# Mutational Analysis of a Minibinder against a HAD-Superfamily Hydrolase

The target was an alphaproteobacterial HAD-superfamily hydrolase of subfamily IA, variant 3, possibly represented by a single domain. Its binding site combined helical surface with adjoining loops.

Target sequence: MAEQTPPRLIIFDFDGVIADSEVLACEALAAYAGDLGAPMTWQEAAKLFVGKRASDEVATMEALAGRPLPDFLPELERRTFALFERSLRPIPGVGDFIARHAHIQRCIASSSSPRRIALCLRVMGLTDRFPRGIYSAETVARGKPFPDIFLKAAREEGVEPRDAIVIEDSAGGVRAAVAAGMRVIGLLAASHLPPDHEAALVAAGATFIAHDYDEVARIIDAL

Starting minibinder, 84 residues: MDKTVEEFKSFVKFLEDKGFSLDEMIVAFKIYLRRMKIKNEKASKKLKELLAKIYDKIFSFDDFDDYGEDAKKAYELFMEFIKQ

Computed backbone of the complex, before any changes:
Amino acid sequence: MAEQTPPRLIIFDFDGVIADSEVLACEALAAYAGDLGAPMTWQEAAKLFVGKRASDEVATMEALAGRPLPDFLPELERRTFALFERSLRPIPGVGDFIARHAHIQRCIASSSSPRRIALCLRVMGLTDRFPRGIYSAETVARGKPFPDIFLKAAREEGVEPRDAIVIEDSAGGVRAAVAAGMRVIGLLAASHLPPDHEAALVAAGATFIAHDYDEVARIIDAL
Amino acid sequence: MDKTVEEFKSFVKFLEDKGFSLDEMIVAFKIYLRRMKIKNEKASKKLKELLAKIYDKIFSFDDFDDYGEDAKKAYELFMEFIKQ
Repeated sequence: MAEQTPPRLIIFDFDGVIADSEVLACEALAAYAGDLGAPMTWQEAAKLFVGKRASDEVATMEALAGRPLPDFLPELERRTFALFERSLRPIPGVGDFIARHAHIQRCIASSSSPRRIALCLRVMGLTDRFPRGIYSAETVARGKPFPDIFLKAAREEGVEPRDAIVIEDSAGGVRAAVAAGMRVIGLLAASHLPPDHEAALVAAGATFIAHDYDEVARIIDAL
Repeated sequence: MDKTVEEFKSFVKFLEDKGFSLDEMIVAFKIYLRRMKIKNEKASKKLKELLAKIYDKIFSFDDFDDYGEDAKKAYELFMEFIKQ
């Protein structure tokens, strides 16, 4: 374990790390599901749909609603983006953390589409903090928990995996970072996380655990 | 009615074919049962009784992680119904 060297690159996951977006996305899905005749809570929506392929999400919602839903994905996106415009907030402290660590190269590596990342950064007032270095899973063969997106990010940024540190909130993302040969901070700051999520991040191989960006800063500064 | 039972069996088969975990399937059953709420008073008494048992087990698990064994039992009862 490479634990005590300063990182040359910080690779941010997006959802749950920069954007506190998962509850809102699941609320949009749950609201739409209710309109489709399959009422559910946002926690139930999260359980069934988070981390699934888009085609499986459609098939699952069609099975729950009992009918074909040819417009499901574009309508869900429209509703989700509208809710983001009204209500999306950054993970507390992320803007200040980035400003204080501007001397360290940084990028985003996310399962989210470029359109979603761009919208969210605009809404949160963080577009100028990432003028480049936004990497979407659409550009790699395999999504998390495979290392592909993190290896691509490090390669494009010109940094060896051992010199990068990943900030992630999901067990799949932590496993992807570990598989990429990178240190990873498991962040427990997003509003969607269950009470004992820390154990899942540790089991996935997180190098460090942080509960907020003050702790992330302390970890980074101590390296 | 036989049509209601066949629709429910198809839904369970879909969940199995997609490889949903047990805790995911329990959530899907809750949602399905909410939609399927009393659809037809002529649905077979056996289906209504089995759905009532499944409903009680599913909706008594607000925190699935704490009651994995009860969730498994509810699922097993449901699968016994499907085998008939």

All structures and binding outcomes were predictions drawn from modelled interfaces, not measurements.

Initially, Phe11 and Phe14 of the binder's first helix covered target Ala59, Thr60, Ala63 and Leu64. From its second helix, Val27 and Ile31 lay against a surface including target Met40, Leu48 and Leu64, with salt bridges nearby. Each round mutated the best design so far, termed the template.

## E7L, E41V and D62V

Once E7L, E41V and D62V were introduced, predicted binding became far tighter, and this variant became the template. In the first helix, Glu7 had made no lasting contact, whereas Leu7 rested against target Gly66, whose exposed backbone plausibly suited a nonpolar neighbour. Both new valines lay in loops off the interface. Binder Arg35 also gained a backbone hydrogen bond to target Ala65, but no single mutation could be credited.

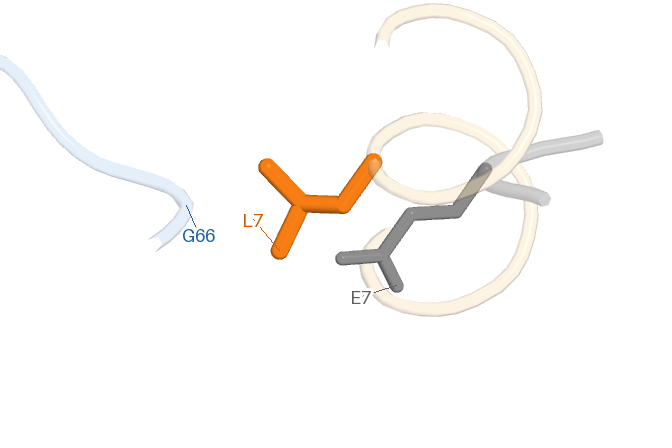
E7L beside target Gly66, with the old side chain gray, the new one orange and the target blue. Throughout, dashed lines are the polar contacts of just the one model drawn; the discussion ignores those that don't recur across predictions.

## L7W, F14V and K30H

When the binder took on L7W, F14V and K30H, its predicted engagement was severely impaired. Trp7 only grazed the target, and the smaller Val14 retained target Ala63 but lost Ala59 and Thr60. In the second helix, His30 gave up the salt bridge from Lys30 to target Glu44. Any of these losses could have contributed.

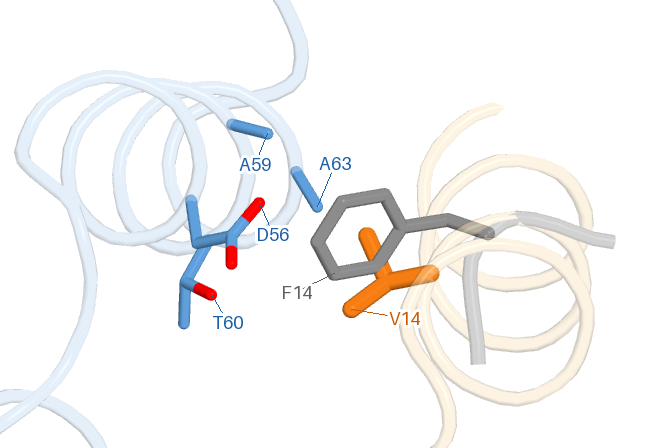
F14V with target Asp56, Ala59, Thr60 and Ala63.

## K30L and I31A

Edited by K30L and I31A, the binder was expected to bind far less strongly. No reliable complex emerged, so explanations remained tentative. Leucine could not replace the charge of Lys30 opposite target Glu44, and alanine probably left a gap where Ile31 had met target Met40, Glu44 and Leu64.

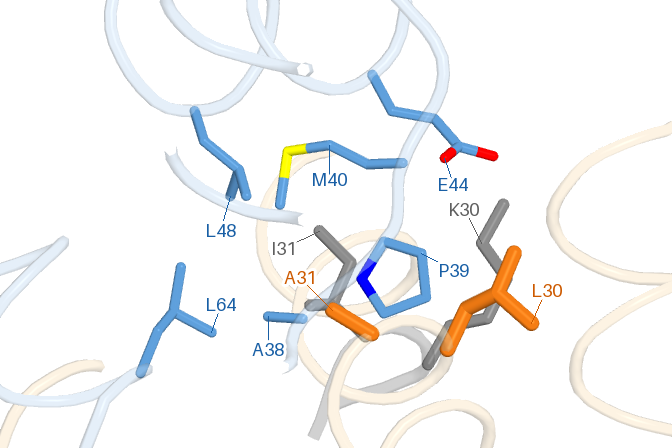
K30L and I31A with target Met40, Glu44, Leu48 and Leu64.

## F11V and R35K

F11V with R35K was predicted to be highly unfavorable for binding. Lys35, in the second helix, preserved the arginine's hydrogen bonds to the backbone of target Leu64 and Ala65. Val11, however, no longer reached Leu64, and binder Ile31 lost that contact too, suggesting that poorer coverage of this leucine was responsible.

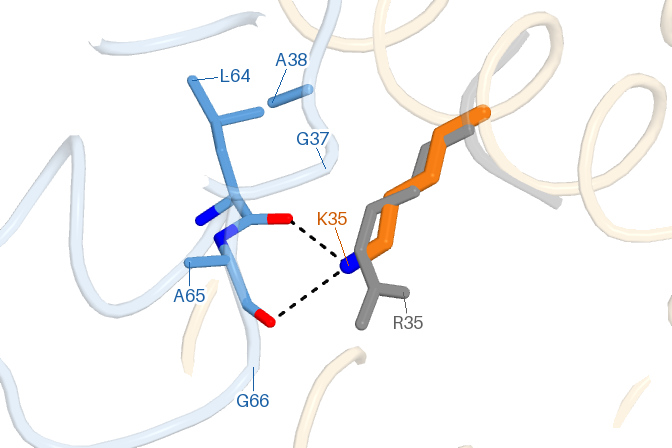
R35K with target Gly37, Leu64, Ala65 and Gly66.

## E24Y and A28K

Once E24Y and A28K entered the second helix, the modelled binder became much weaker and could not be placed with confidence. Glu24 had formed a salt bridge with target Lys52, and Ala28 had adjoined target Leu48. A long, charged lysine may have fitted poorly beside that leucine, although the mutations were not separated.

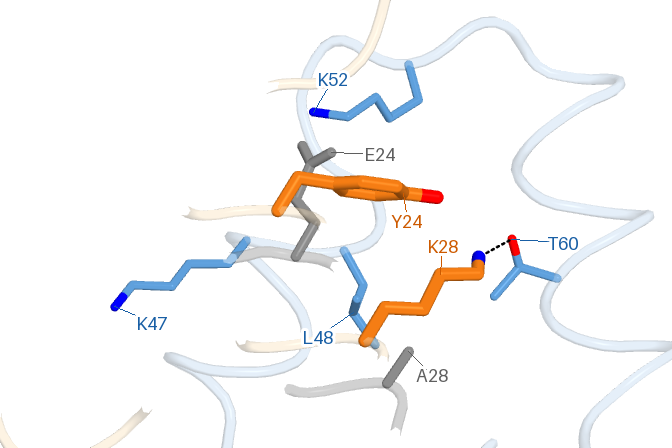
E24Y and A28K with target Lys47, Leu48, Lys52 and Thr60.

## F14Y and F20M

When the binder acquired F14Y and F20M, its computed engagement was impaired. Tyr14 kept the phenylalanine's contacts and added a hydrogen bond to target Thr60, while the loop residue Met20 brushed target Leu48 but lost a faint Thr60 contact. The new bond may not have repaid the cost of burying a hydroxyl.

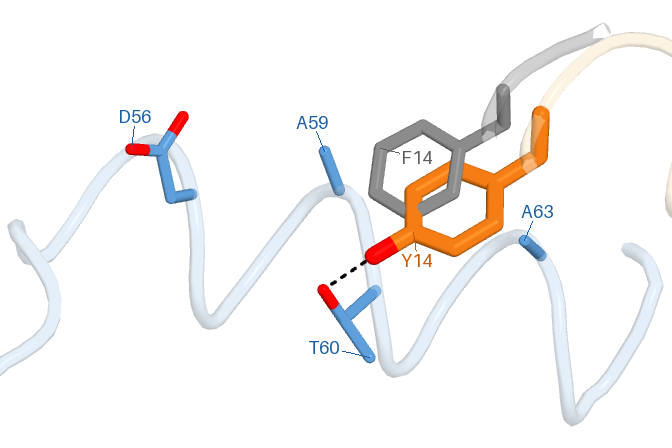
F14Y with target Asp56, Ala59, Thr60 and Ala63.

## V27Q and K30Q

With V27Q and K30Q, the binder was predicted to bind much less strongly, and its placement was uncertain. Val27 had nestled among target Glu44, Lys47 and Leu48, where a longer, polar glutamine probably fitted badly. Gln30 also lacked the charge needed to pair with Glu44.

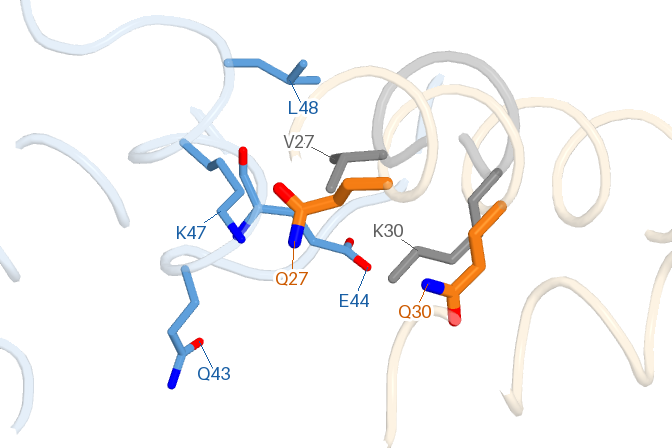
V27Q and K30Q with target Glu44, Lys47 and Leu48.

## F14W and K18H

F14W with K18H was unfavorable for modelled binding. The bulkier Trp14 held target Ala59 and Thr60 but lost Ala63. One helical turn along, His18 replaced the lysine's salt bridge to target Asp56 with a hydrogen bond, presumably weakening the electrostatic attraction.

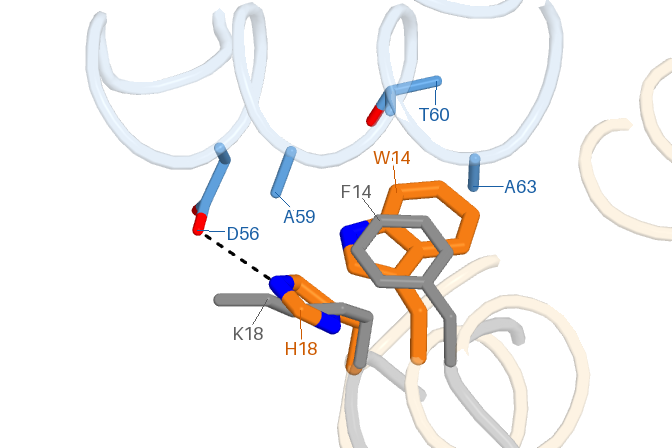
F14W and K18H with target Asp56, Ala59, Thr60 and Ala63.

## I31D and I38F

Once I31D and I38F were made, predicted binding became far weaker, with no dependable bound arrangement. Asp31 would have put a negative charge into a largely nonpolar patch beside target Glu44, a likely penalty. The effect of enlarging binder Ile38, which had touched target Pro39, remained unknown.

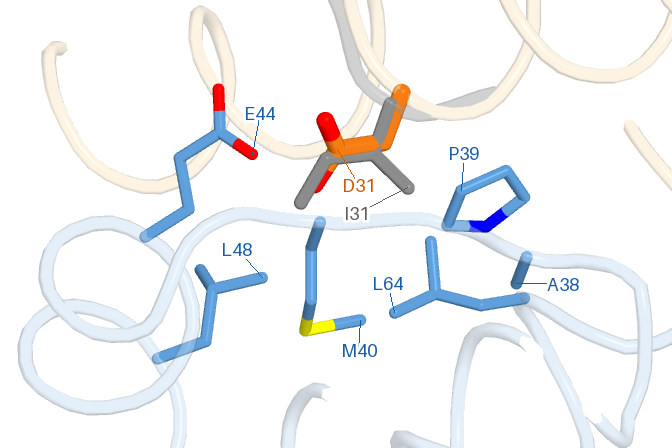
I31D laid onto the template's pose, with target Met40, Glu44, Leu48 and Leu64.

## I31L

When the binder took on I31L alone, its predicted engagement was greatly impaired. Leu31 still met target Met40, Glu44 and Leu64, so these contacts did not explain the loss. The patch may have required isoleucine's particular branching; binder Lys18 also came close to the like-charged target Arg53.

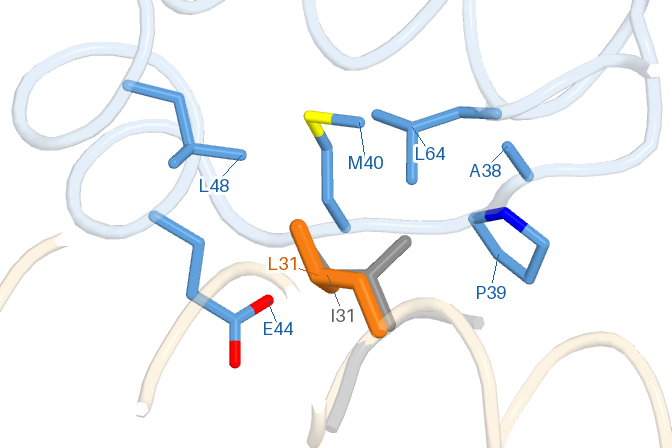
I31L with target Met40, Glu44, Leu48 and Leu64.

## N40G

Edited by N40G, the binder was expected to bind more strongly, and the mutation was carried forward. Neither asparagine nor glycine at this loop position maintained contact with the target. Glycine may have eased the turn after the second helix, but the contacts offered no explanation.

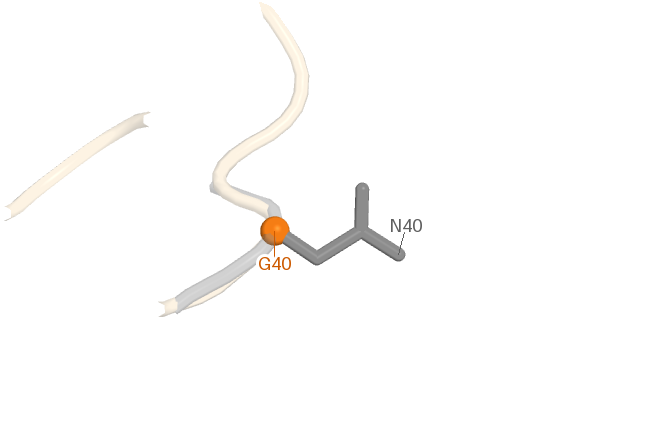
N40G, with no target residue near enough to be drawn.

## E24Q and K30F

E24Q with K30F was computed to be strongly unfavorable. Gln24 lost the salt bridge to target Lys52 and made only glancing contacts, while Phe30 touched target Glu44 without complementing its charge. Binder Asp23 also lost its bridge to target Lys47. New contacts from binder Phe20 and Arg35 apparently did not compensate.

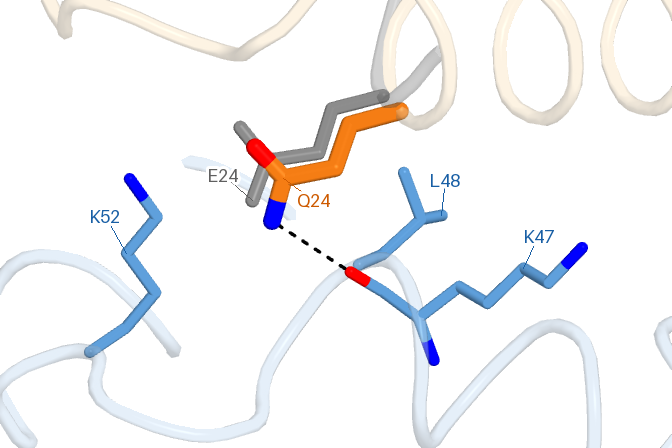
E24Q with target Lys47, Leu48 and Lys52.

## L7V and F14Y

Once L7V and F14Y were introduced, the modelled binder became much weaker. The shorter Val7 failed to reach target Gly66. Tyr14 this time hydrogen-bonded to target Asp56, keeping Ala59 but leaving Thr60 and Ala63. Both tyrosine variants had thus gained polar contacts without improving, although neither isolated F14Y.

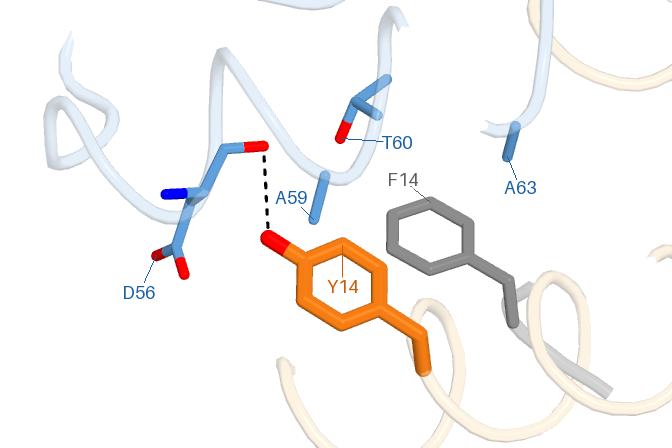
F14Y with target Asp56, Ala59, Thr60 and Ala63.

## E24F and F64N

When the binder acquired E24F and F64N, its predicted engagement was enhanced, yielding a new template. Phe24 exchanged the salt bridge for nonpolar contact with target Leu48, Lys52 and Thr60, while position 64, in a binder loop, stayed off the interface. Target Lys47 switched partners from binder Asp23 to Asp70. The ring's coverage plausibly drove the gain, and hinted that the earlier E24Y variant had suffered from its hydroxyl or from A28K.

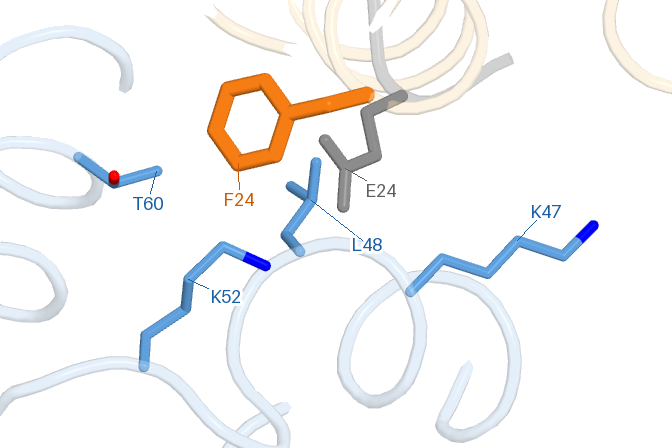
E24F with target Lys47, Leu48, Lys52 and Thr60.

## D23E and R35K

With D23E and R35K, the binder was predicted to bind more strongly, and both were retained. In the second helix, the longer Glu23 reached target Lys47, which Asp23 no longer did. Lys35 kept its contact with target Gly37 and its backbone bond to Leu64, though not to Ala65, and binder Tyr32 now touched Leu64. This tolerance of lysine further implicated F11V in the earlier decline.

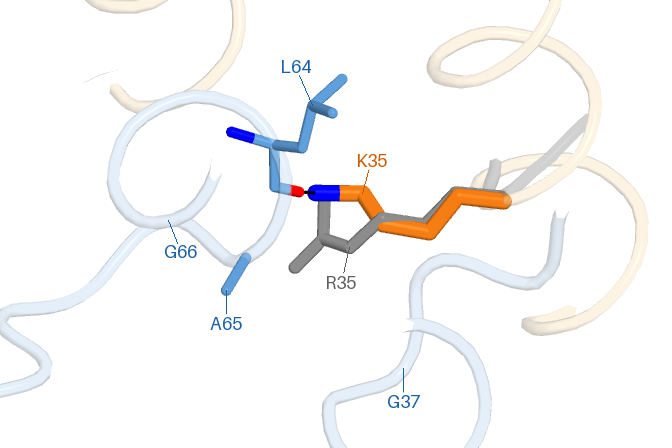
R35K with target Gly37, Leu64, Ala65 and Gly66.

## I38M

I38M was approximately neutral for predicted binding, and the template was unchanged. Methionine, like isoleucine, leaned against target Pro39 from the end of the second helix, suggesting that this peripheral position accepted either nonpolar shape.

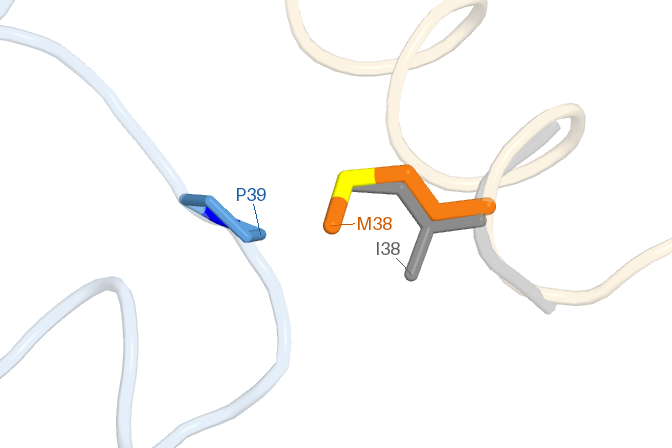
I38M beside target Pro39.

## A28L

Once A28L was introduced, computed binding became far weaker. Leu28 pressed against target Leu48 and Leu64, which alanine had only skimmed. However, binder Phe11 lost target Ala63 and Leu64, and binder Tyr32 also lost Leu64. The added bulk apparently displaced more valuable contacts.

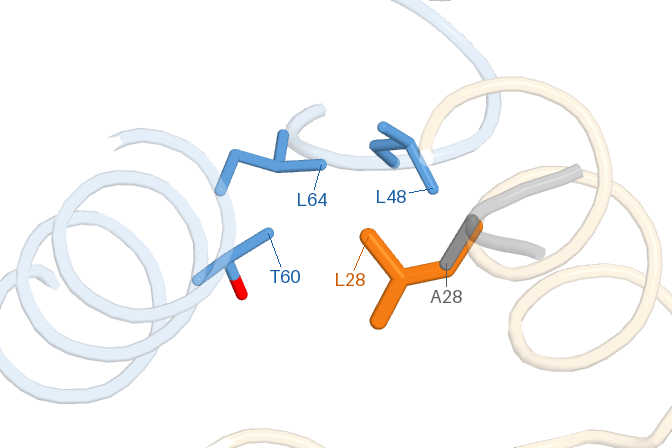
A28L with target Leu48, Thr60 and Leu64.

## L7Y

When the binder took on L7Y, its modelled engagement was impaired. Tyrosine made only marginal contact with target Gly66, as tryptophan had, suggesting that aromatic rings fitted this edge less well than leucine.

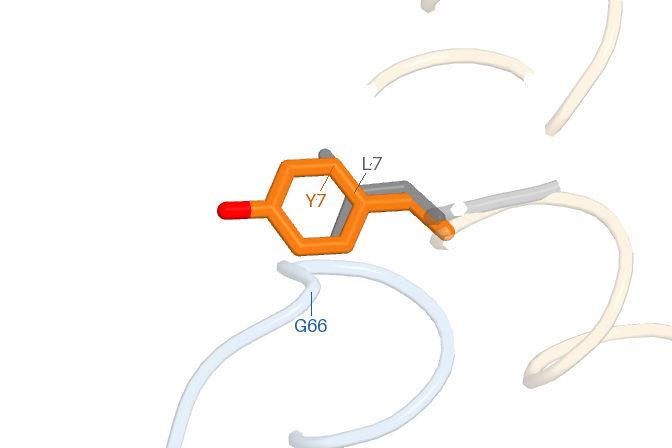
L7Y beside target Gly66.

## The resulting design and the target's preferences

The best design was the template established by D23E and R35K, which also carried E7L, E24F, N40G, E41V, D62V and F64N. It was predicted to bind far better than the starting binder, through a confidently modelled interface.

Final sequence: MDKTVELFKSFVKFLEDKGFSLEFMIVAFKIYLRKMKIKGVKASKKLKELLAKIYDKIFSFVDNDDYGEDAKKAYELFMEFIKQ

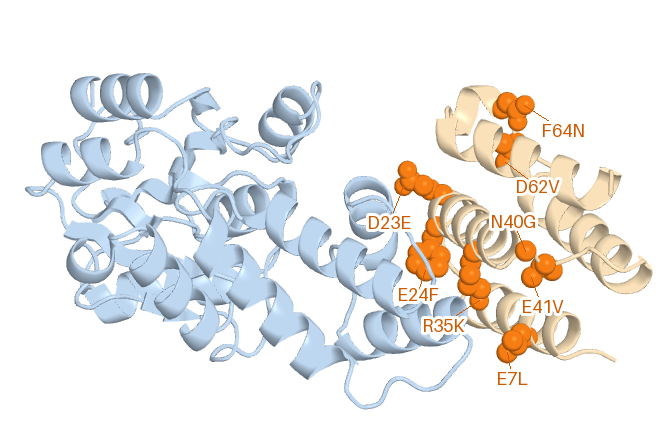
The final complex, with the target pale blue, the binder pale orange and side chains differing from the start as orange spheres.

The predictions favored a closely fitted nonpolar centre. This comprised binder Phe11 and Phe14 over the target helix from Ala59 to Leu64, Phe24 and Val27 around target Leu48, and Ile31 against target Met40 and Leu64, with a small residue at binder position 28. Only Ile31 and Ala28 were tested individually within this centre.

At the rim, they favored binder Leu7 beside target Gly66 and isoleucine or methionine at position 38 beside target Pro39. The preferred design also placed binder Lys30 and Arg34 opposite target Glu44, Glu23 and Asp70 near target Lys47, and a basic residue at position 35 to bond with the backbone of target Leu64.

The changes to avoid, by these predictions, were enlarging binder Ala28, reshaping Ile31 and placing an aromatic ring at position 7. Combined mutations argued more tentatively against shrinking Phe11, replacing Phe14, making position 27 polar or neutralizing Lys30.